# Side-chain substitutions in a nanobody directed at an *Escherichia coli* YhcH/YjgK/YiaL family protein

Target sequence: MFTSKLNEINKFKFIDRDLLAIIDFSRKLIINCQDTGKYDINEDAFIIIADDYTDAPDKKKWEVHEQYIDIQILLSGREYIGFTNSSMVVEENYLNEKDIAFGSIQSNENILLLEPGELAIFYPGEPHRPLCSKGKRELVKKAIVKVHKRVLDK

Starting nanobody, numbered sequentially along the chain: QVQLVESGGGLVQAGDSLRVSCAGSGFTLNINAMGWFRQAPGKEREFVASISYDGSTKYADSVRGRFTISRDNAESMMYLQMNSLKPEDTAVYYCAASRRLLIVRLRRSNVAYWGQGTQVTVSS

A model of the two together, with the target as the first chain:
Amino acid sequence: MFTSKLNEINKFKFIDRDLLAIIDFSRKLIINCQDTGKYDINEDAFIIIADDYTDAPDKKKWEVHEQYIDIQILLSGREYIGFTNSSMVVEENYLNEKDIAFGSIQSNENILLLEPGELAIFYPGEPHRPLCSKGKRELVKKAIVKVHKRVLDK
Amino acid sequence: QVQLVESGGGLVQAGDSLRVSCAGSGFTLNINAMGWFRQAPGKEREFVASISYDGSTKYADSVRGRFTISRDNAESMMYLQMNSLKPEDTAVYYCAASRRLLIVRLRRSNVAYWGQGTQVTVSS
Repeated sequence: MFTSKLNEINKFKFIDRDLLAIIDFSRKLIINCQDTGKYDINEDAFIIIADDYTDAPDKKKWEVHEQYIDIQILLSGREYIGFTNSSMVVEENYLNEKDIAFGSIQSNENILLLEPGELAIFYPGEPHRPLCSKGKRELVKKAIVKVHKRVLDK
Repeated sequence: QVQLVESGGGLVQAGDSLRVSCAGSGFTLNINAMGWFRQAPGKEREFVASISYDGSTKYADSVRGRFTISRDNAESMMYLQMNSLKPEDTAVYYCAASRRLLIVRLRRSNVAYWGQGTQVTVSS
């Protein structure tokens, strides 16, 4: 898991250059357009811009992906995302159809706060629980950039 | 499946200019590194020019200063402007694209998508 401000991420030279290029293109797209929808970037990447509601963590599912890097960018509102270094116990498996599985964790969880203009990167195999709140449901606008892991194969 | 289609080839005289074009499939190649290769009769396909996502370009020594690569990301188009053409430039010109976005130079080993080629013939 990695987190940064969207406008400061290019300074991190340890991040894969092609991944940084996709994030930079996504940033430019977001500046020009925040309409909800799916936007193809290339054969290996796409971006979803969506409105959604946060809720109490116990109403949200833990999820994991196997093929795509998951880049969560908050555009408006306030979002907490659960993350863990532990493995997820899979309860609902849609990995073959949708590259997603849902489940639970059996250890302590960590919580990341995202504010507008911040991002988190979740690599394949990293469990996360997005769309959490501390208190009341809150409307957020977010961009989700999906990047196939083969982009990292050099 | 991604398709690359070249156009603009033809017969010209030595010293003339010619522009060849490459069309890609929609959005799917907007940011990929792209380039041109050429193959003369009896020779292997060789690198001519490439352009990366950040606009960086590279040229083979034999064409540097005469050829200019460019792209239009909005139209998914790539171009090669060929000036001061010589008989030695006679070849089939191939559009190429990589899965990589930022590379110094395309090589045949990192090309994922090839066009079918367009013939350029330079007569003396």

All structures and binding changes described here are computational predictions rather than experimental observations.

## 1. Binder positions 27 and 32

The first round applies p.Phe27Met and p.Asn32Gln to CDR1 of the starting design, the initial baseline. Binder Phe27 grazes target Asn42, and binder Asn32 hydrogen-bonds to it. When this pair is modeled, it appears to impair binding severely. No reliable pose emerges. The longer glutamine may misplace the bonding amide, but the loss of the aromatic ring could also be responsible.

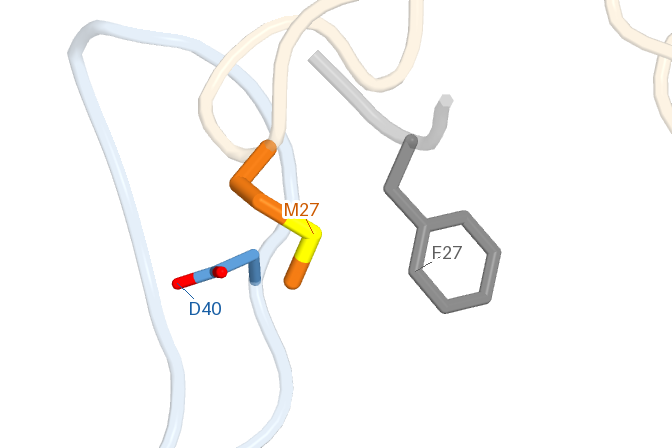
Binder p.Phe27Met on the baseline pose near target Asp40, with the old side chain gray, the new one orange and the target blue. Each close-up shows one of several predicted models, with close polar atoms joined by dashes; the text follows the consensus of the predictions, so the two can differ.

## 2. Binder positions 99 and 100

The substitutions p.Arg99Lys and p.Arg100Gly alter CDR3. Arg99 forms salt bridges with target Glu43 and Asp44, close to target Arg150, while Arg100 pairs with target Asp18 and rests against target Lys154. The variant is predicted to bind far worse. Its placement is uncertain, plausibly because two links to acidic residues are disturbed at once.

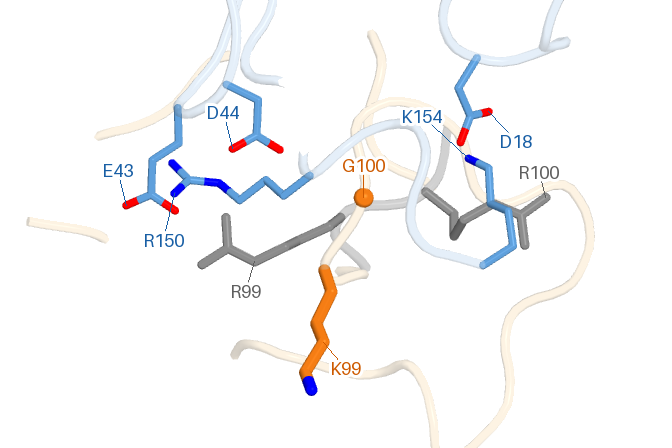
Binder p.Arg99Lys and p.Arg100Gly on the baseline pose, with target Asp18, Glu43, Asp44, Arg150 and Lys154.

## 3. Binder position 99

Here p.Arg99Lys alone replaces the arginine that bridges target Glu43 and Asp44. Computed binding is much weaker than that of the baseline, with no dependable pose. Positive charge therefore seems insufficient: arginine's broad guanidinium group can engage two carboxylates more readily than lysine's single amine.

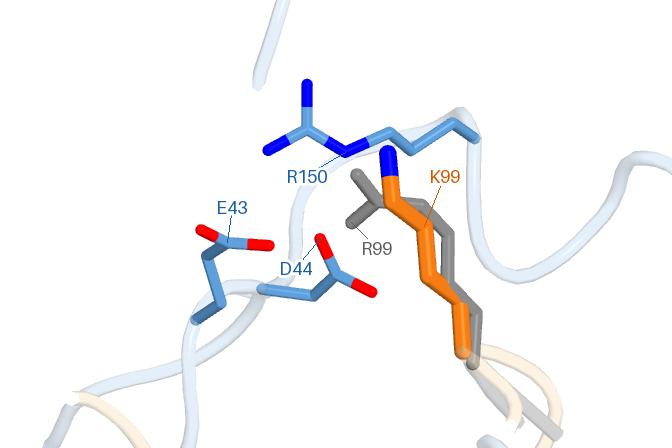
Binder p.Arg99Lys on the baseline pose, with target Glu43, Asp44 and Arg150.

## 4. Binder positions 32 and 53

This round combines p.Asn32Gly with p.Tyr53Phe. Asn32 bonds to target Asn42, and Tyr53, in CDR2, lies against target Ala21 and Phe25 while hydrogen-bonding to target Asp24. Should both be made, recognition is expected to deteriorate sharply. The complex is left unresolved. Each substitution removes a hydrogen-bonding group, and their effects cannot be separated.

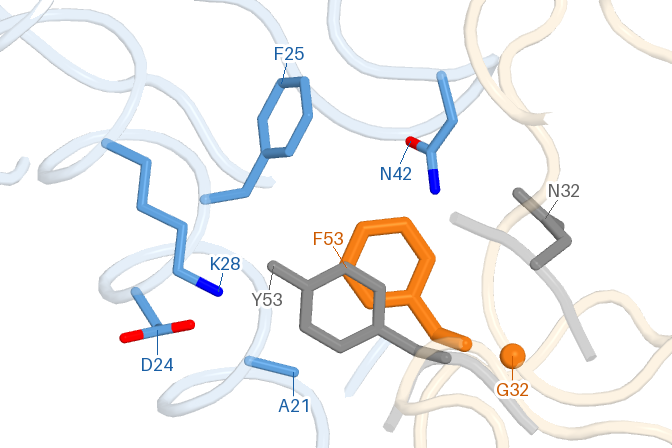
Binder p.Tyr53Phe and p.Asn32Gly on the baseline pose, with target Ala21, Asp24, Phe25, Lys28 and Asn42.

## 5. Binder positions 28 and 102

The substitutions are p.Thr28Ser and p.Leu102Asp. Thr28 skims target residues 41 to 43, whereas Leu102 sits against target Arg17 and Ala21 and bonds through its backbone to target Asp18. In the model, the pair appears to impair binding greatly, leaving no credible pose. Aspartate is the likelier cause, since it trades nonpolar packing for a negative charge near target Asp18.

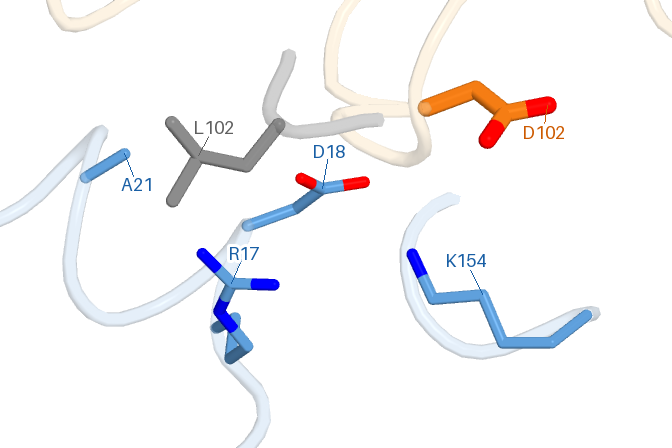
Binder p.Leu102Asp on the baseline pose, with target Arg17, Asp18, Ala21 and Lys154.

## 6. Binder position 99

With p.Arg99Tyr, an aromatic residue replaces the partner of target Glu43 and Asp44. The variant binds far worse in the prediction and finds no settled position. A neutral phenol can donate a hydrogen bond, but presumably cannot make up for the salt bridges.

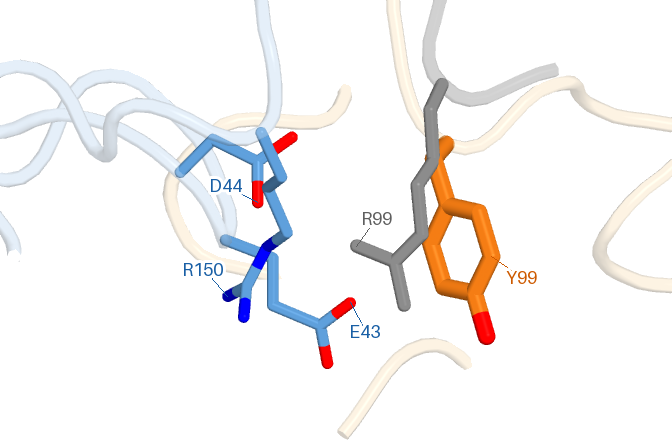
Binder p.Arg99Tyr on the baseline pose, with target Glu43, Asp44 and Arg150.

## 7. Binder position 99

The substitution p.Arg99Asp reverses the charge facing target Glu43, Asp44 and Arg150. Predicted binding is much weaker than the baseline's, and the pose is unreliable. Repulsion from the two acids probably outweighs any attraction to target Arg150.

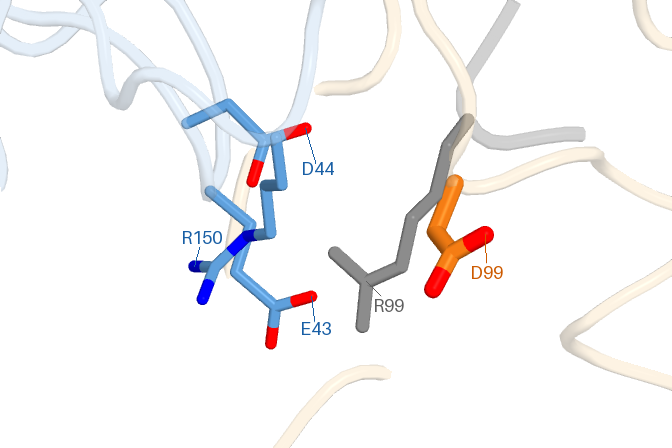
Binder p.Arg99Asp on the baseline pose, with target Glu43, Asp44 and Arg150.

## 8. Binder positions 53 and 113

Two tyrosines change, through p.Tyr53Gln and p.Tyr113Phe. Tyr53 contacts target Ala21, Asp24 and Phe25, and Tyr113, in CDR3, leans on and hydrogen-bonds to target Glu43. Should these be made, predicted recognition will deteriorate greatly. No trustworthy arrangement results. Losing either the ring at 53 or the hydroxyl at 113 could account for this.

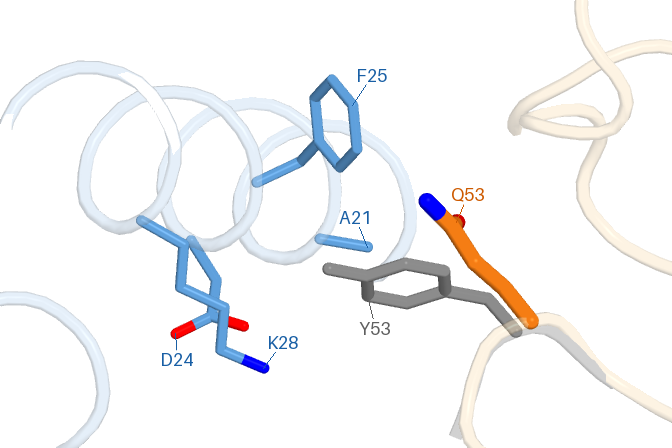
Binder p.Tyr53Gln on the baseline pose, with target Ala21, Asp24, Phe25 and Lys28.

## 9. Binder positions 53 and 113

The substitutions p.Tyr53Phe and p.Tyr113Lys remove the hydroxyls that bond to target Asp24 and Glu43, respectively. Modeled together, they appear to impair binding severely, and the pose remains doubtful. Lysine could in principle pair with target Glu43, but any such gain seems not to offset what the two tyrosines supply.

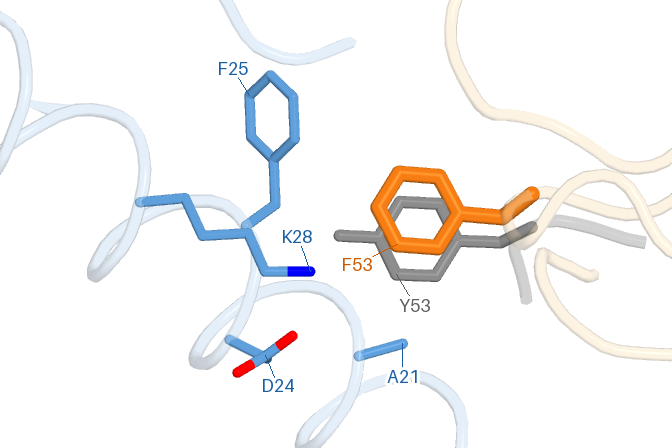
Binder p.Tyr53Phe, with target Ala21, Asp24, Phe25 and Lys28.

## 10. Binder position 53

The single substitution p.Tyr53Trp enlarges the ring that meets target Ala21, Asp24 and Phe25. This variant is computed to bind far worse and has no convincing pose. Aromatic character alone is apparently inadequate: the indole may be too bulky for this helical surface, and it lacks the hydroxyl that reaches target Asp24.

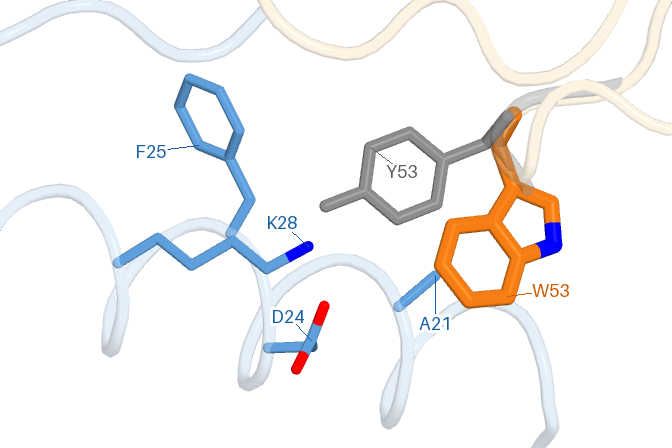
Binder p.Tyr53Trp on the baseline pose, with target Ala21, Asp24, Phe25 and Lys28.

## 11. Binder positions 28 and 99

This round joins p.Thr28Ser, at a residue in light contact with target residues 41 to 43, to p.Arg99Lys, at the bridge to target Glu43 and Asp44. Modeled binding is much weaker than that of the baseline, with no secure placement. Lysine alone has the same effect in round 3, so serine need not be at fault.

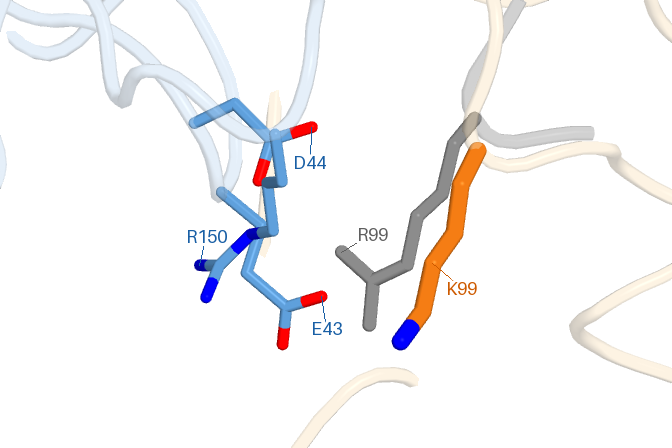
Binder p.Arg99Lys on the baseline pose, with target Glu43, Asp44 and Arg150.

## 12. Binder position 30

The substitution p.Asn30Gly removes a CDR1 side chain that only brushes target Ile41. Should it be made, recognition is predicted to improve, and the variant becomes the baseline. Gly30 makes no persistent contact with the target, so direct interactions do not explain the gain. Glycine may instead let the loop adopt a more favorable backbone conformation.

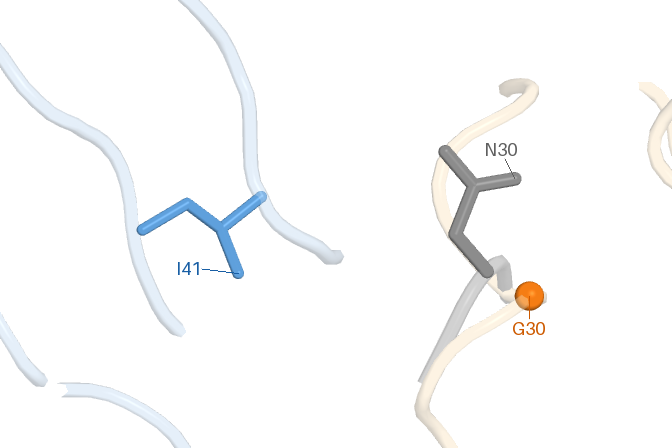
Binder p.Asn30Gly, with target Ile41.

## 13. Binder positions 99 and 102

The Gly30 baseline receives p.Arg99Lys and p.Leu102Asn. Arg99 still bridges target Glu43 and Asp44, and Leu102 contacts target Arg17, Asp18 and Ala21. As modeled, the pair appears to impair binding. A pose survives, but Lys99 only grazes target Glu43, and Asn102 keeps just marginal contact with the leucine's partners. The loss of salt bridges, packing and a backbone hydrogen bond probably explains the decline, although the share of each substitution is unknown.

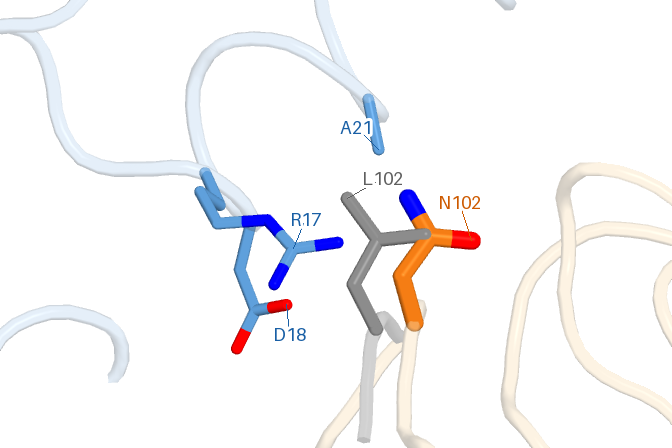
Binder p.Leu102Asn, with target Arg17, Asp18 and Ala21.

## 14. Binder position 100

On its own, p.Arg100Gly deletes the side chain that pairs with target Asp18 and lies along target Lys154. The variant is predicted to bind far worse and cannot be placed with confidence. This suggests that Arg100 is an anchor in its own right, though glycine may also loosen CDR3.

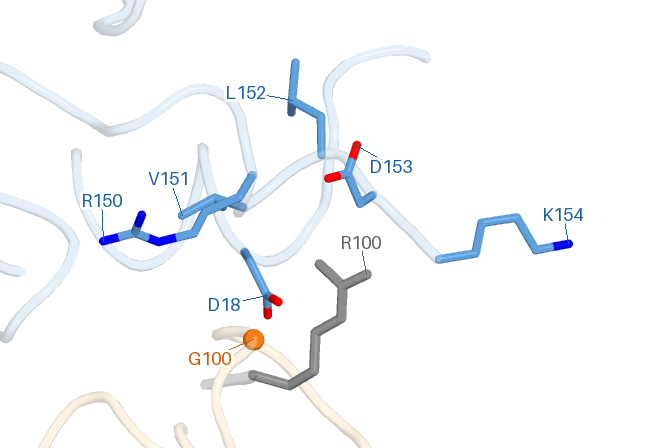
Binder p.Arg100Gly on the baseline pose, with target Asp18 and target residues Arg150 to Lys154.

## 15. Binder position 99

The substitution p.Arg99Tyr returns, now alongside Gly30, again replacing the bridge to target Glu43 and Asp44. Computed binding is much weaker than the baseline's, and the pose is indeterminate. The gain in CDR1 apparently cannot compensate for the missing salt bridges.

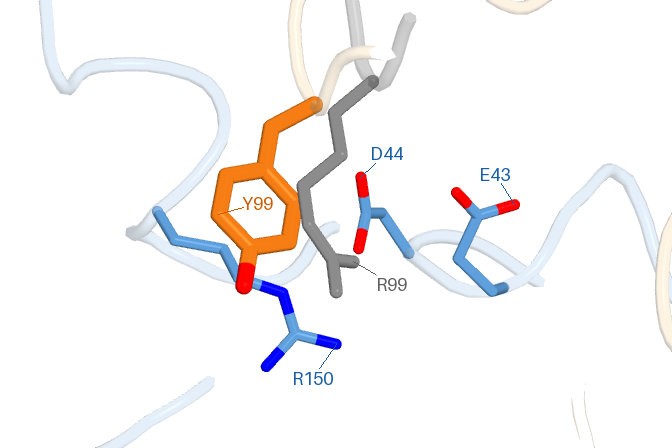
Binder p.Arg99Tyr, with target Glu43, Asp44 and Arg150.

## 16. Binder positions 31 and 53

The substitutions p.Ile31Arg and p.Tyr53Glu introduce charges around target Phe25. Ile31 nestles against it and target Ile41, while Tyr53 contacts it along with target Ala21 and Asp24. Should both be made, recognition is expected to deteriorate sharply. No reliable complex forms in the model. Either charge could be costly on this nonpolar patch, and glutamate may also repel target Asp24.

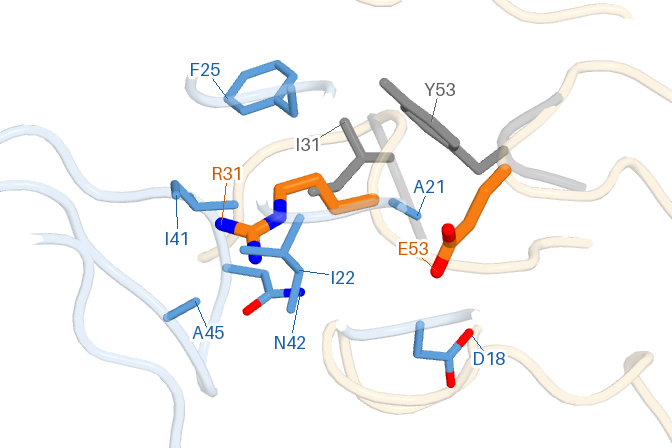
Binder p.Tyr53Glu and p.Ile31Arg on the baseline pose, with target Asp18, Ala21, Ile22, Phe25, Ile41, Asn42 and Ala45.

## 17. Binder position 102

The substitution p.Leu102Gly strips the side chain that rests on target Arg17 and Ala21, at a residue whose backbone bonds to target Asp18. When modeled, it appears to impair binding greatly. Gly102 makes backbone hydrogen bonds to both target Arg17 and Asp18, but the packing disappears, as does the bond from binder Tyr53 to target Asp24. Leucine's bulk thus seems to help seat the binder on the helix in a way that backbone bonds cannot.

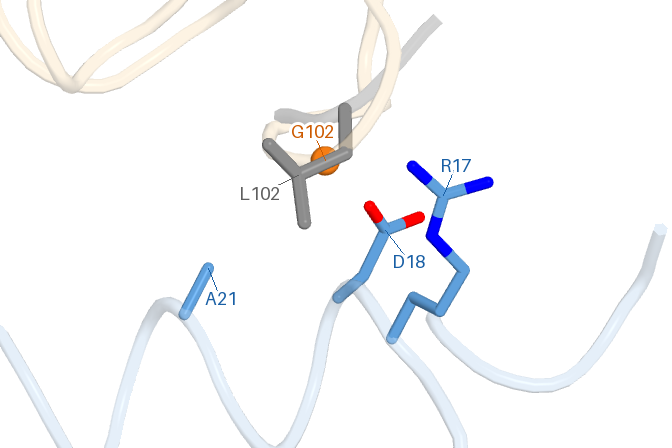
Binder p.Leu102Gly, with target Arg17, Asp18 and Ala21.

## 18. Binder positions 28 and 113

This round pairs p.Thr28Ser with p.Tyr113His. In the baseline, Thr28 rests on target Asp40, and Tyr113 lies against and hydrogen-bonds to target Glu43. The variant is predicted to bind better and becomes the baseline. His113 preserves both interactions with target Glu43, Ser28 lightly touches target Ile41, and binder Phe27 now settles against target Asn42. Histidine retains a ring that can donate a hydrogen bond, and the smaller serine may let CDR1 shift, but neither can be credited separately.

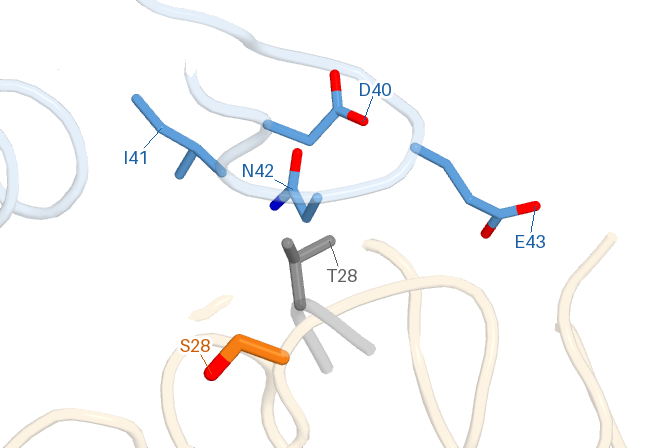
Binder p.Thr28Ser, with target Asp40, Ile41, Asn42 and Glu43.

## What the target requires of a binder

The best design carries p.Thr28Ser, p.Asn30Gly and p.Tyr113His. It is predicted to bind far better than the starting nanobody, with moderate confidence in the modeled interface.

Final sequence: QVQLVESGGGLVQAGDSLRVSCAGSGFSLGINAMGWFRQAPGKEREFVASISYDGSTKYADSVRGRFTISRDNAESMMYLQMNSLKPEDTAVYYCAASRRLLIVRLRRSNVAHWGQGTQVTVSS

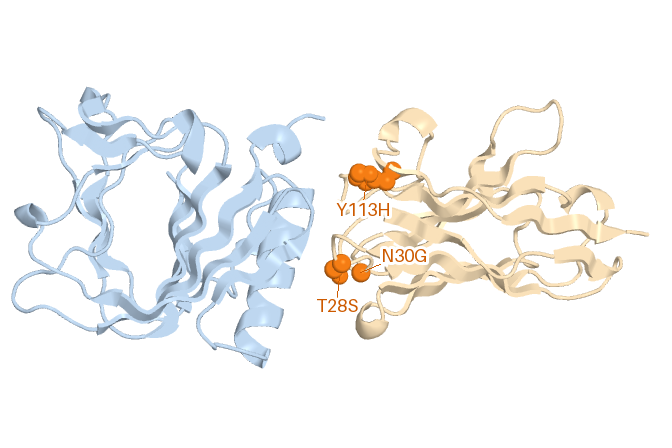
The final complex, with the target pale blue, the binder pale orange and the side chains that differ from the start as orange spheres.

The predictions favor arginine at binder position 99, facing target Glu43 and Asp44, and at 100, facing target Asp18. On the target's helical surface they favor Leu102 against Arg17 and Ala21, and Tyr53 against Ala21 and Phe25 with its hydroxyl reaching Asp24. Single substitutions support all four positions.

The evidence elsewhere is less direct. Binder Leu101, never varied, covers target Asp18, Ala21 and Ile22. Binder Phe27, Ile31 and Asn32, changed only in pairs, supply nonpolar packing and an amide hydrogen bond across target Phe25, Ile41 and Asn42. Binder position 113 appears suited to a hydrogen-bonding ring, histidine or tyrosine, beside target Glu43.

The predictions disfavor replacing either arginine, even with lysine at 99, shrinking Leu102, enlarging Tyr53, and probably adding charge to the nonpolar patch. They favor keeping these central contacts while using small residues at the edge of CDR1: glycine at 30 and, less certainly, serine at 28.